Scientist: The binder covers a surface made mostly of strands on a MATH domain-containing protein from Araneus ventricosus.

Target: MAEASENRMVDIARDVDLGNSAHKFSYSFKLLNLRMTEPWTFRKKFSTGCESGPSSWSCEMVFHKVEDNGKVSFPVTIKRTDSGSNGLDVVVNPQIRDDFGRNLSERWVLQGGSILGGDAITRILEADFSNTEEGFCLILEFQVQIFIFVSSCHSPSTV

Starting binder: MIFIKKDKKYSKEEAKDYLKEAEKQEKIVKKFLKKAEDNKEDSEFFKELLEDIEENKKFLKEQLQ

Predicted starting complex, target first:
């Protein structure tokens, strides 16, 4: 019964850099056994913590069952969850690799300009597993990195 | 380790939509790149993204022809 949960139990490493030009958040983890019938959702909330203009965000990525033809789609959503009225820019770059470090997804960037509090952006990534080794190697370990950049709201003037 | 799906075909409608999106992507990433360069911070990630976006735009424009 718990095999699906155990197969998706992965350590999620987080790295945060609240630099002057942008705030960077990155998540790295492994996914096992994407052949399961139930989708798995990566979901993380984070905030910039800026004193003059804090913003908070939620990132979701849905890992669906791999189709019979070896193709799969991964909806990615970035949502601004604070109520701020100032526009912020965001970039999300998910990268999916196989056990050998090969990129399995298109190298697209999900981004938005002047995102207001409460806004969300969704983009569907695609990956093609048809080039992976056949047979028992269908139990695959996938390396996922999600890079997120939010424009800095820091200003020398008090707001 | 560059992975580009050049063998995928898109309809004209899909290619037009994706091209509009790629142009929006390019505009925003350029803003991040400029801020990083102005603050003398690491900008290589954004430069690599822009190269990928430009390759994708070129491919999408070919689908429209």
């Amino acid at each position: 019964m718990a095999e699906a949960s155990e197969n998706r139990m992965v350590d999620i490493a987080r790295d945060v850099d609240l630099g002057n030009s942008a705030h960077k958040f990155s998540y790295s983890f492994k996914l096992l056994n994407l052949r399961m019938t139930e989708p798995w959702t990566f979901r993380k909330k984070f905030s910039t913590g800026c004193e003059s203009g804090p913003s908070s965000w939620s990132c979701e990525m849905v890992f669906h069952k791999v189709e019979d033809n070896g193709k799969v789609s991964f909806p990615v959503t970035i949502k601004r969850t604070d109520s701020g009225s100032n526009g912020l820019d965001v970039v999300v770059n998910p990268q999916i690799r196989d056990d050998f470090g090969r990129n399995l997804s298109e190298r697209w960037v999900l981004q938005g300009g002047s995102i207001l509090g409460g806004d969300a952006i969704t983009r569907i990534l695609e990956a093609d597993f048809s080039n992976t080794e056949e047979g028992f190697c269908l139990i695959l370990e996938f390396q996922v990195q999600i890079f997120i950049f939010v424009s800095s709201c820091h200003s020398p003037s008090t707001v | 380790m560059i992975f580009i799906k050049k063998d995928k075909k898109y309809s004209k409608e899909e290619a037009k939509d994706y091209l509009k999106e790629a142009e929006k992507q390019e505009k925003i990433v350029k803003k991040f790149l400029k801020k990083a360069e102005d603050n003398k911070e690491d900008s290589e990630f954004f430069k690599e993204l822009l190269e990928d976006i430009e390759e994708n735009k070129k491919f999408l424009k070919e689908q429209l022809q």

What does that surface offer?

Colleague: A hydrophobic patch around target V91 and F149, bordered by polar and charged residues, which the binder meets with two helices. All structures and binding changes here are computed, not measured.

Scientist: Starting with the binder mutations E41R and N56D, true or false: predicted binding weakens.

Colleague: True, greatly. In helix 2, E41 hydrogen-bonds to target N20 and S21, and N56 lies against target W108. The variant has no reliable placement, but arginine probably cannot replace glutamate as a hydrogen-bond acceptor.

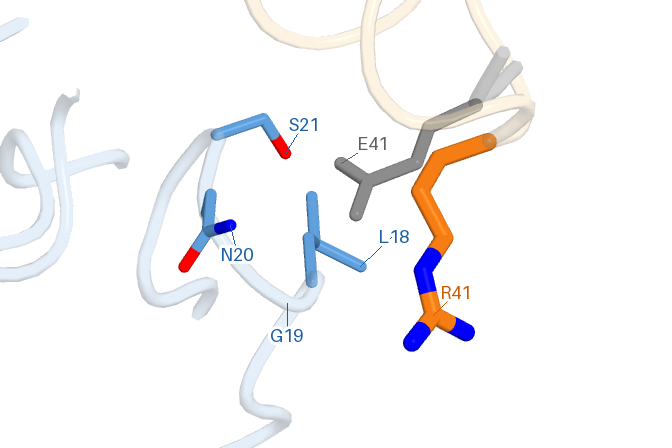
E41R is shown near target N20 and S21, with the old side chain gray, the new one orange and target residues blue. These views use one predicted model apiece and draw its polar contacts as dashes; a bond that most other predictions lack is treated as absent in the text.

Scientist: K5P, E23I, Q25N and N39H: keep or toss?

Colleague: Either; predicted binding is about equal, so the starting design stays. P5 loses the salt bridge to target D128, and position 23 remains off the interface. N25 gives up target W108 and V109 but hydrogen-bonds to Q111, while H39 reaches target N20 as well as S21. Gains may offset losses.

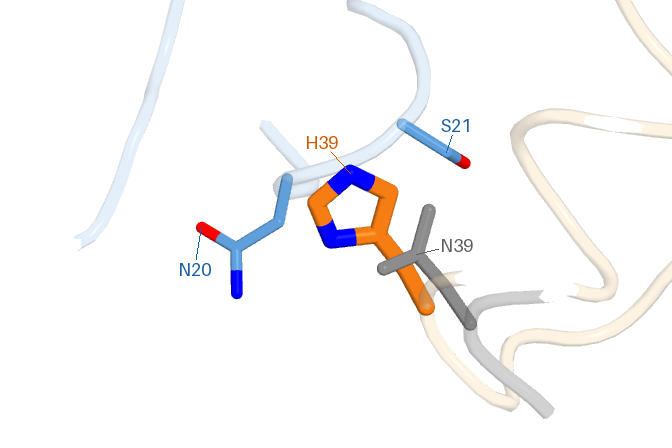
N39H is shown with target N20 and S21.

Scientist: How does Y10L, I28M, K31W and A36M stack up against the current lead?

Colleague: Far behind in predicted binding, with no dependable docking. In helix 1, I28 sits against target D89 and Q111 through G113, and K31 pairs with D89. Tryptophan cannot keep that salt bridge, though any of the four mutations could contribute.

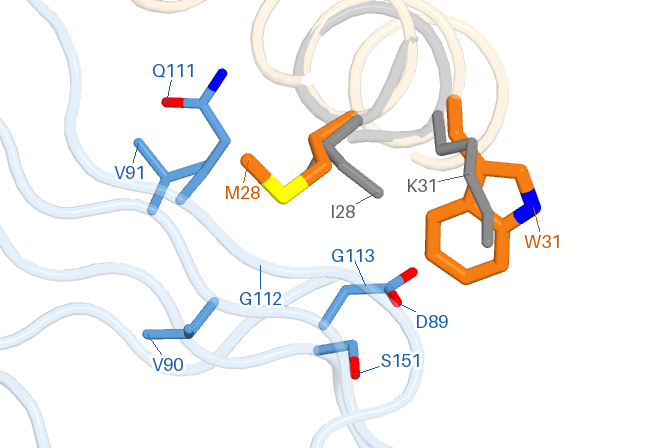
I28M and K31W are overlaid on the earlier pose, near target D89 and Q111.

Scientist: True or false: K5E, Y10F, F32G and L49I weaken predicted binding.

Colleague: True, sharply, and the placement becomes uncertain. Helix 1's F32 nestles among target A22, D89 through V91, and F149 through S151. Glycine removes that ring and tends to destabilize helices, making it a likely culprit.

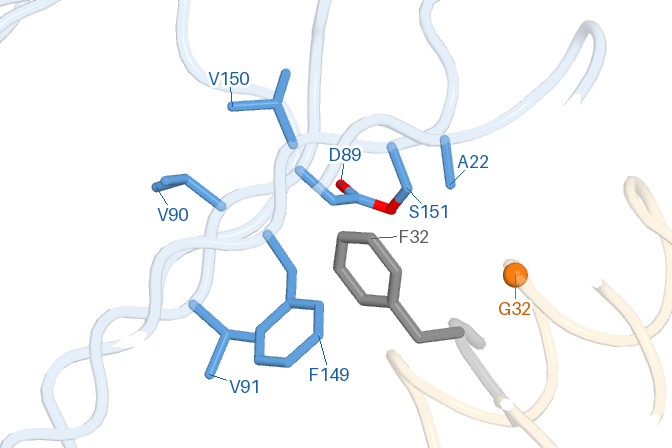
F32G is shown with target V91 and F149.

Scientist: Keep or toss I28M with E41Y?

Colleague: Toss; predicted binding collapses, leaving no trustworthy complex. Flexible methionine may fit poorly against target G112 and G113, or tyrosine may disrupt the hydrogen bonds at target S21.

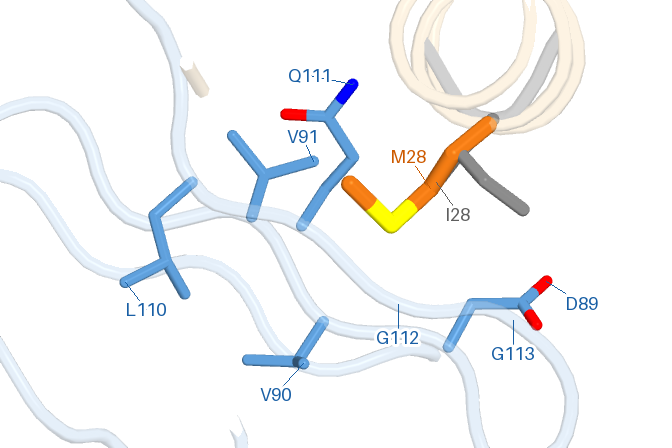
I28M is overlaid on the earlier pose beside target G112 and G113.

Scientist: Where does F32L with L49W stand?

Colleague: Far behind, by prediction, without a settled binding mode. Leucine is hydrophobic but lacks phenylalanine's broad face, while tryptophan may crowd the spot where helix 2's L49 meets target V109.

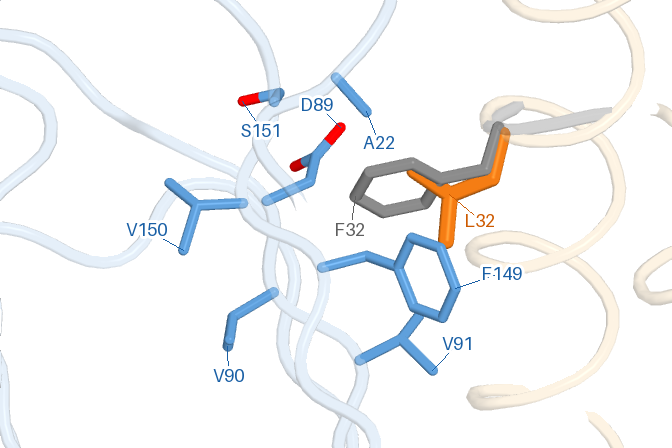
F32L is overlaid on the earlier pose near target V91 and F149.

Scientist: True or false: M1Q with F32W is predicted to bind less tightly.

Colleague: True. Position 1 has no stable contact either way. W32 retains target D89, V91 and F149 and hydrogen-bonds to Q111, but loses A22, V90, V150 and S151. The binder shifts, and I28 leaves target G112, suggesting the larger ring fits less well.

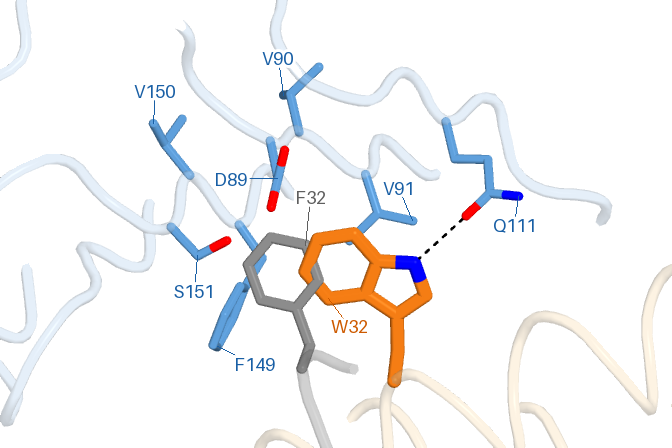
F32W is shown with target D89, V91, Q111 and F149.

Scientist: I2A, F3D, F32H and E41N: worth keeping?

Colleague: No; expected binding drops steeply and the docking is unreliable. Histidine brings a polar ring to the hydrophobic patch. F3's contacts with target L104 and S105 and E41's hydrogen bonds are also at stake, so blame is unclear.

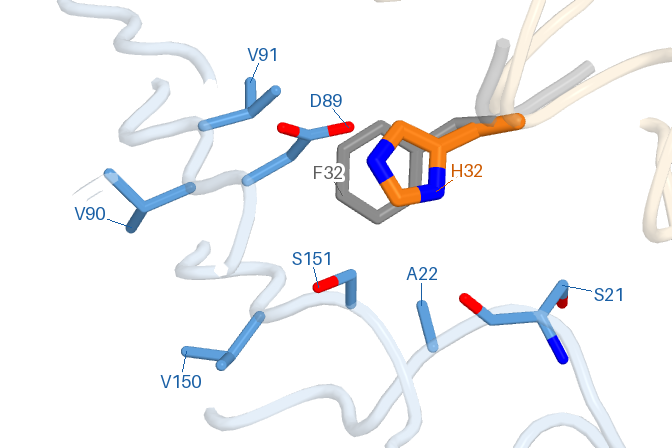
F32H is shown with target A22, D89 and V91.

Scientist: How does I2M with I28E compare?

Colleague: Far behind in predicted binding, with no credible placement. I2 has no steady partner, whereas E28 would put a negative charge beside target D89, where repulsion and burial could both be costly.

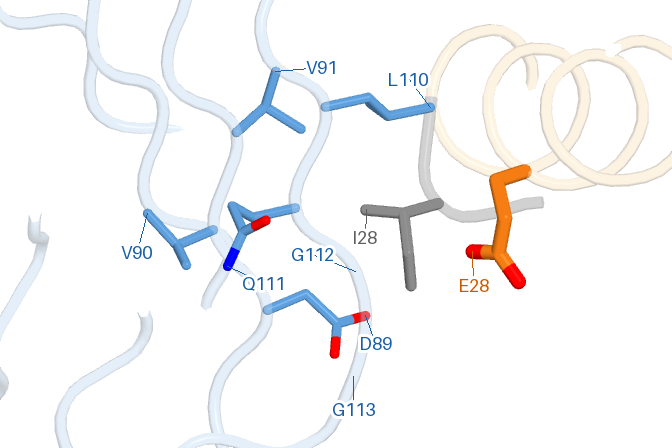
I28E is shown with target D89, G112 and G113.

Scientist: True or false: I2N, Q25D, A36V and E37K loosen predicted binding.

Colleague: False; it tightens, and all four carry forward. D25 keeps target Q111 but releases W108 and V109, N2 brushes target R123, and V36 and K37 have no steady partners. The binder shifts, losing salt bridges to target D128 and R123, while its D42 gains one with target K24 and touches F149. That reseating may explain the gain.

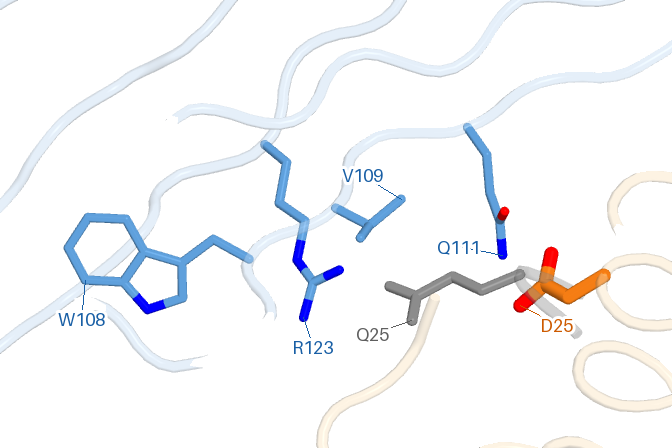
Q25D is shown with target W108, V109, Q111 and R123.

Scientist: Keep or toss K37L with F46K?

Colleague: Toss; modelled binding is much weaker, with no convincing complex. K37 is off the interface, but helix 2's F46 covers target V91 and F149, a greasy spot that probably rejects a charge.

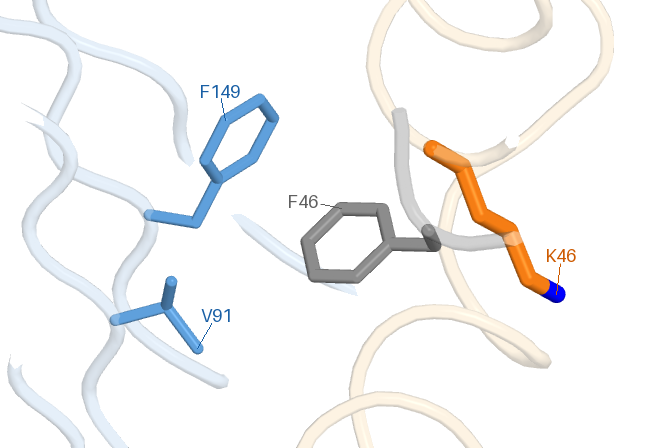
F46K is shown with target V91 and F149.

Scientist: How does N2R, F3M, F32V and E48G stack up?

Colleague: Far behind, as predicted binding goes, and its position is unresolved. Valine probably underfills F32's site, and glycine removes E48's salt bridge to target R107. The two loop residues only graze the target beforehand.

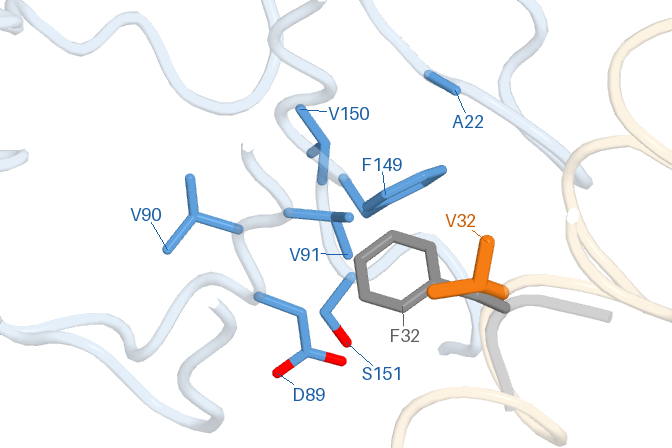
F32V is shown with target A22, V91 and F149.

Scientist: True or false: F46Y with E48W weakens predicted binding.

Colleague: True, severely, with no reliable docking to inspect. Tyrosine adds a hydroxyl at the hydrophobic patch, and tryptophan cannot salt-bridge to target R107. Either could matter.

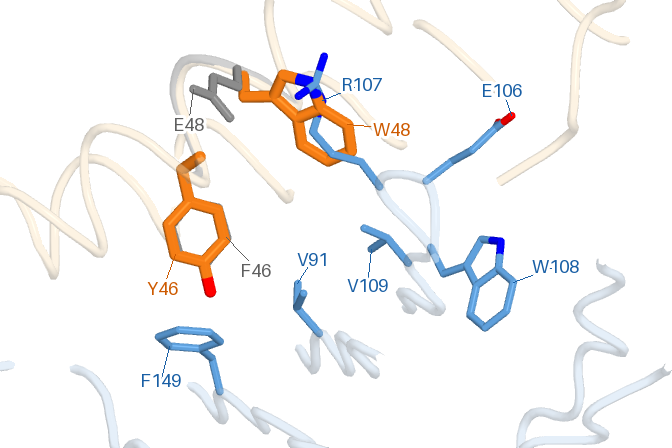
E48W and F46Y are overlaid on the earlier pose near target V91, R107 and F149.

Scientist: F3K, F32I, E48Q and D52E: keep or toss?

Colleague: Toss; predicted binding worsens greatly. K3 gains a salt bridge to target E106, Q48 hydrogen-bonds to target R107, and E52 stays paired with it. But I32 retains only target F149, which binder F45 loses. Polar contacts apparently cannot replace that packing.

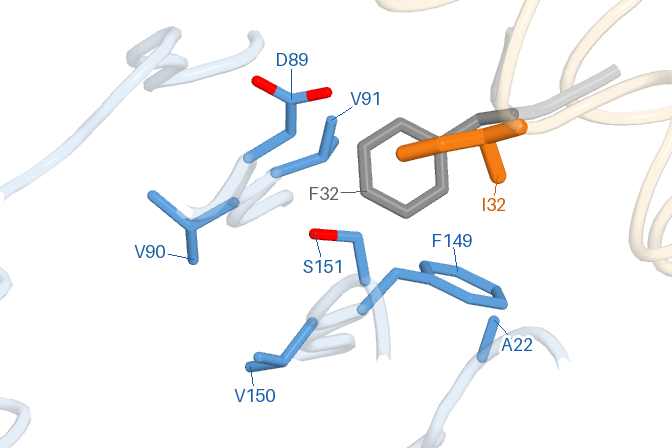
F32I is shown with target V91 and F149.

Scientist: Where does F46Y with D52E land?

Colleague: Far behind the current lead in predicted binding. Y46 keeps target F149 but loses V91, while E52 preserves the salt bridge to target R107. The hydroxyl is my suspect, although this step doesn't isolate it.

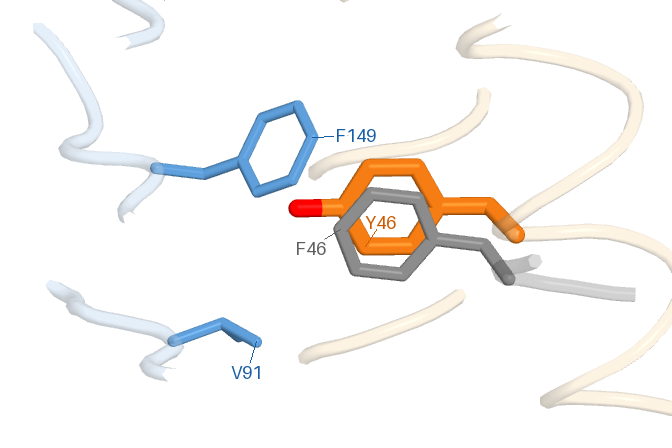
F46Y is shown with target V91 and F149.

Scientist: True or false: V29T with K35A is predicted to bind less tightly.

Colleague: False; the prediction is tighter binding, and both carry forward. In helix 1, V29 only skims target Q111, whereas similarly sized T29 hydrogen-bonds to it. A35 still touches target S21, but drops lysine's hydrogen bond there and its contacts with A22 and S151. Binder I28 gains target D89, and F3 gains target R123. The new hydrogen bond or alanine's helix preference may help.

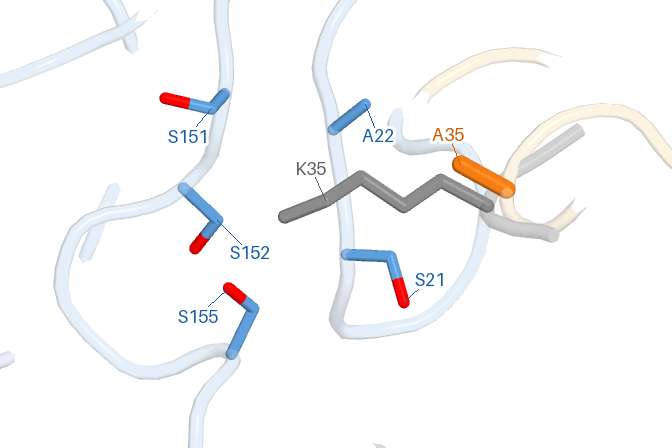
K35A is shown with target S21, A22 and S151.

Scientist: Keep or toss D25Y, K34D, L49A and D52N?

Colleague: Toss; predicted binding worsens. Y25 touches target Q111 without the earlier backbone hydrogen bond, A49 loses target V109, and neutral N52 loses target R107. Position 34 has no steady contact. The losses plausibly add up.

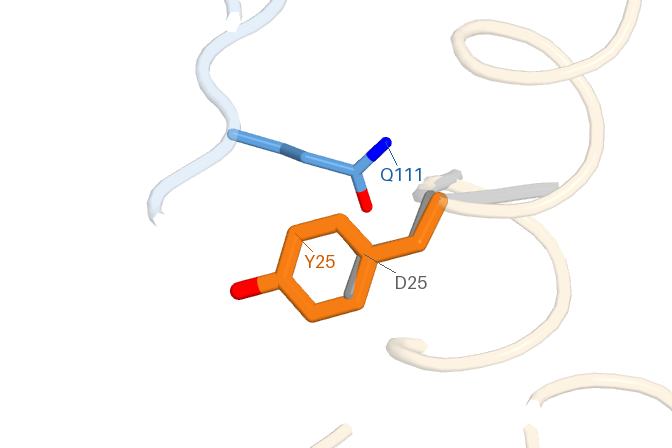
D25Y is shown with target Q111.

Scientist: How does F45L with E48I stack up?

Colleague: Behind in predicted binding. L45 keeps target N93 and adds F149, while I48 touches target R107 without a salt bridge. The lost charge pairing may outweigh the added contact.

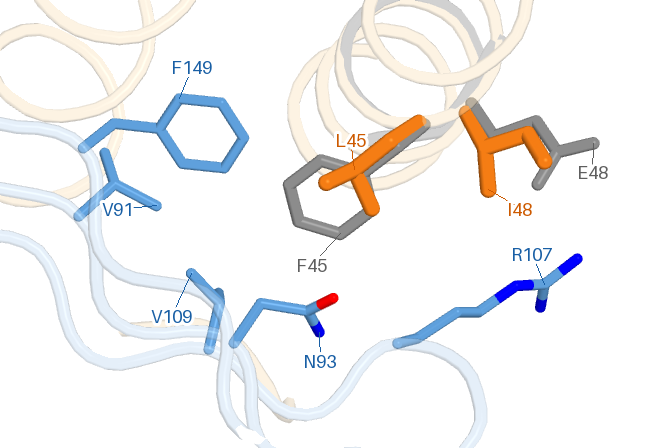
F45L and E48I are shown with target N93, R107 and F149.

Scientist: Which design comes out best?

Colleague: The one carrying I2N, Q25D, V29T, K35A, A36V and E37K. Its modelled interface is confident, and it is predicted to bind far better than the start.

Final binder: MNFIKKDKKYSKEEAKDYLKEAEKDEKITKKFLKAVKDNKEDSEFFKELLEDIEENKKFLKEQLQ

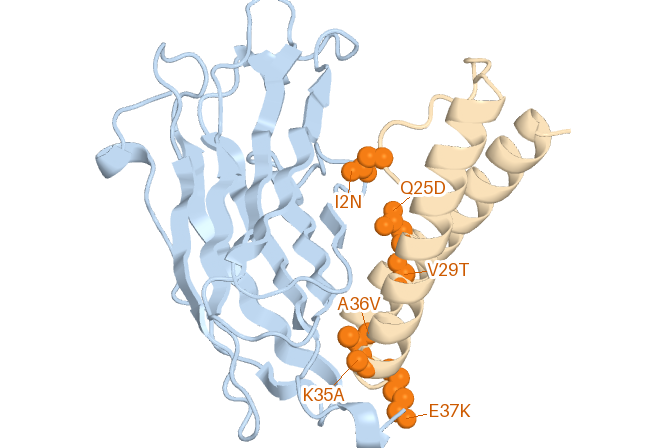
The final complex shows the target in pale blue, the binder in pale orange and side chains that differ from the start as orange spheres.

Scientist: So what does this target want?

Colleague: The predictions favor phenylalanines at binder positions 32 and 46, covering target V91 and F149. Hydrophobic I28, F45 and L49 extend the contact to target G112, N93 and V109, respectively. Around them, small polar residues at 25 and 29 suit target Q111, K31 pairs with target D89, D42 with target K24, and E48 and D52 with target R107.

They argue against resizing or polarizing either central ring, placing an acid at 28, or stripping the acids facing target R107. Because the mutations come in groups, each individual preference remains an inference.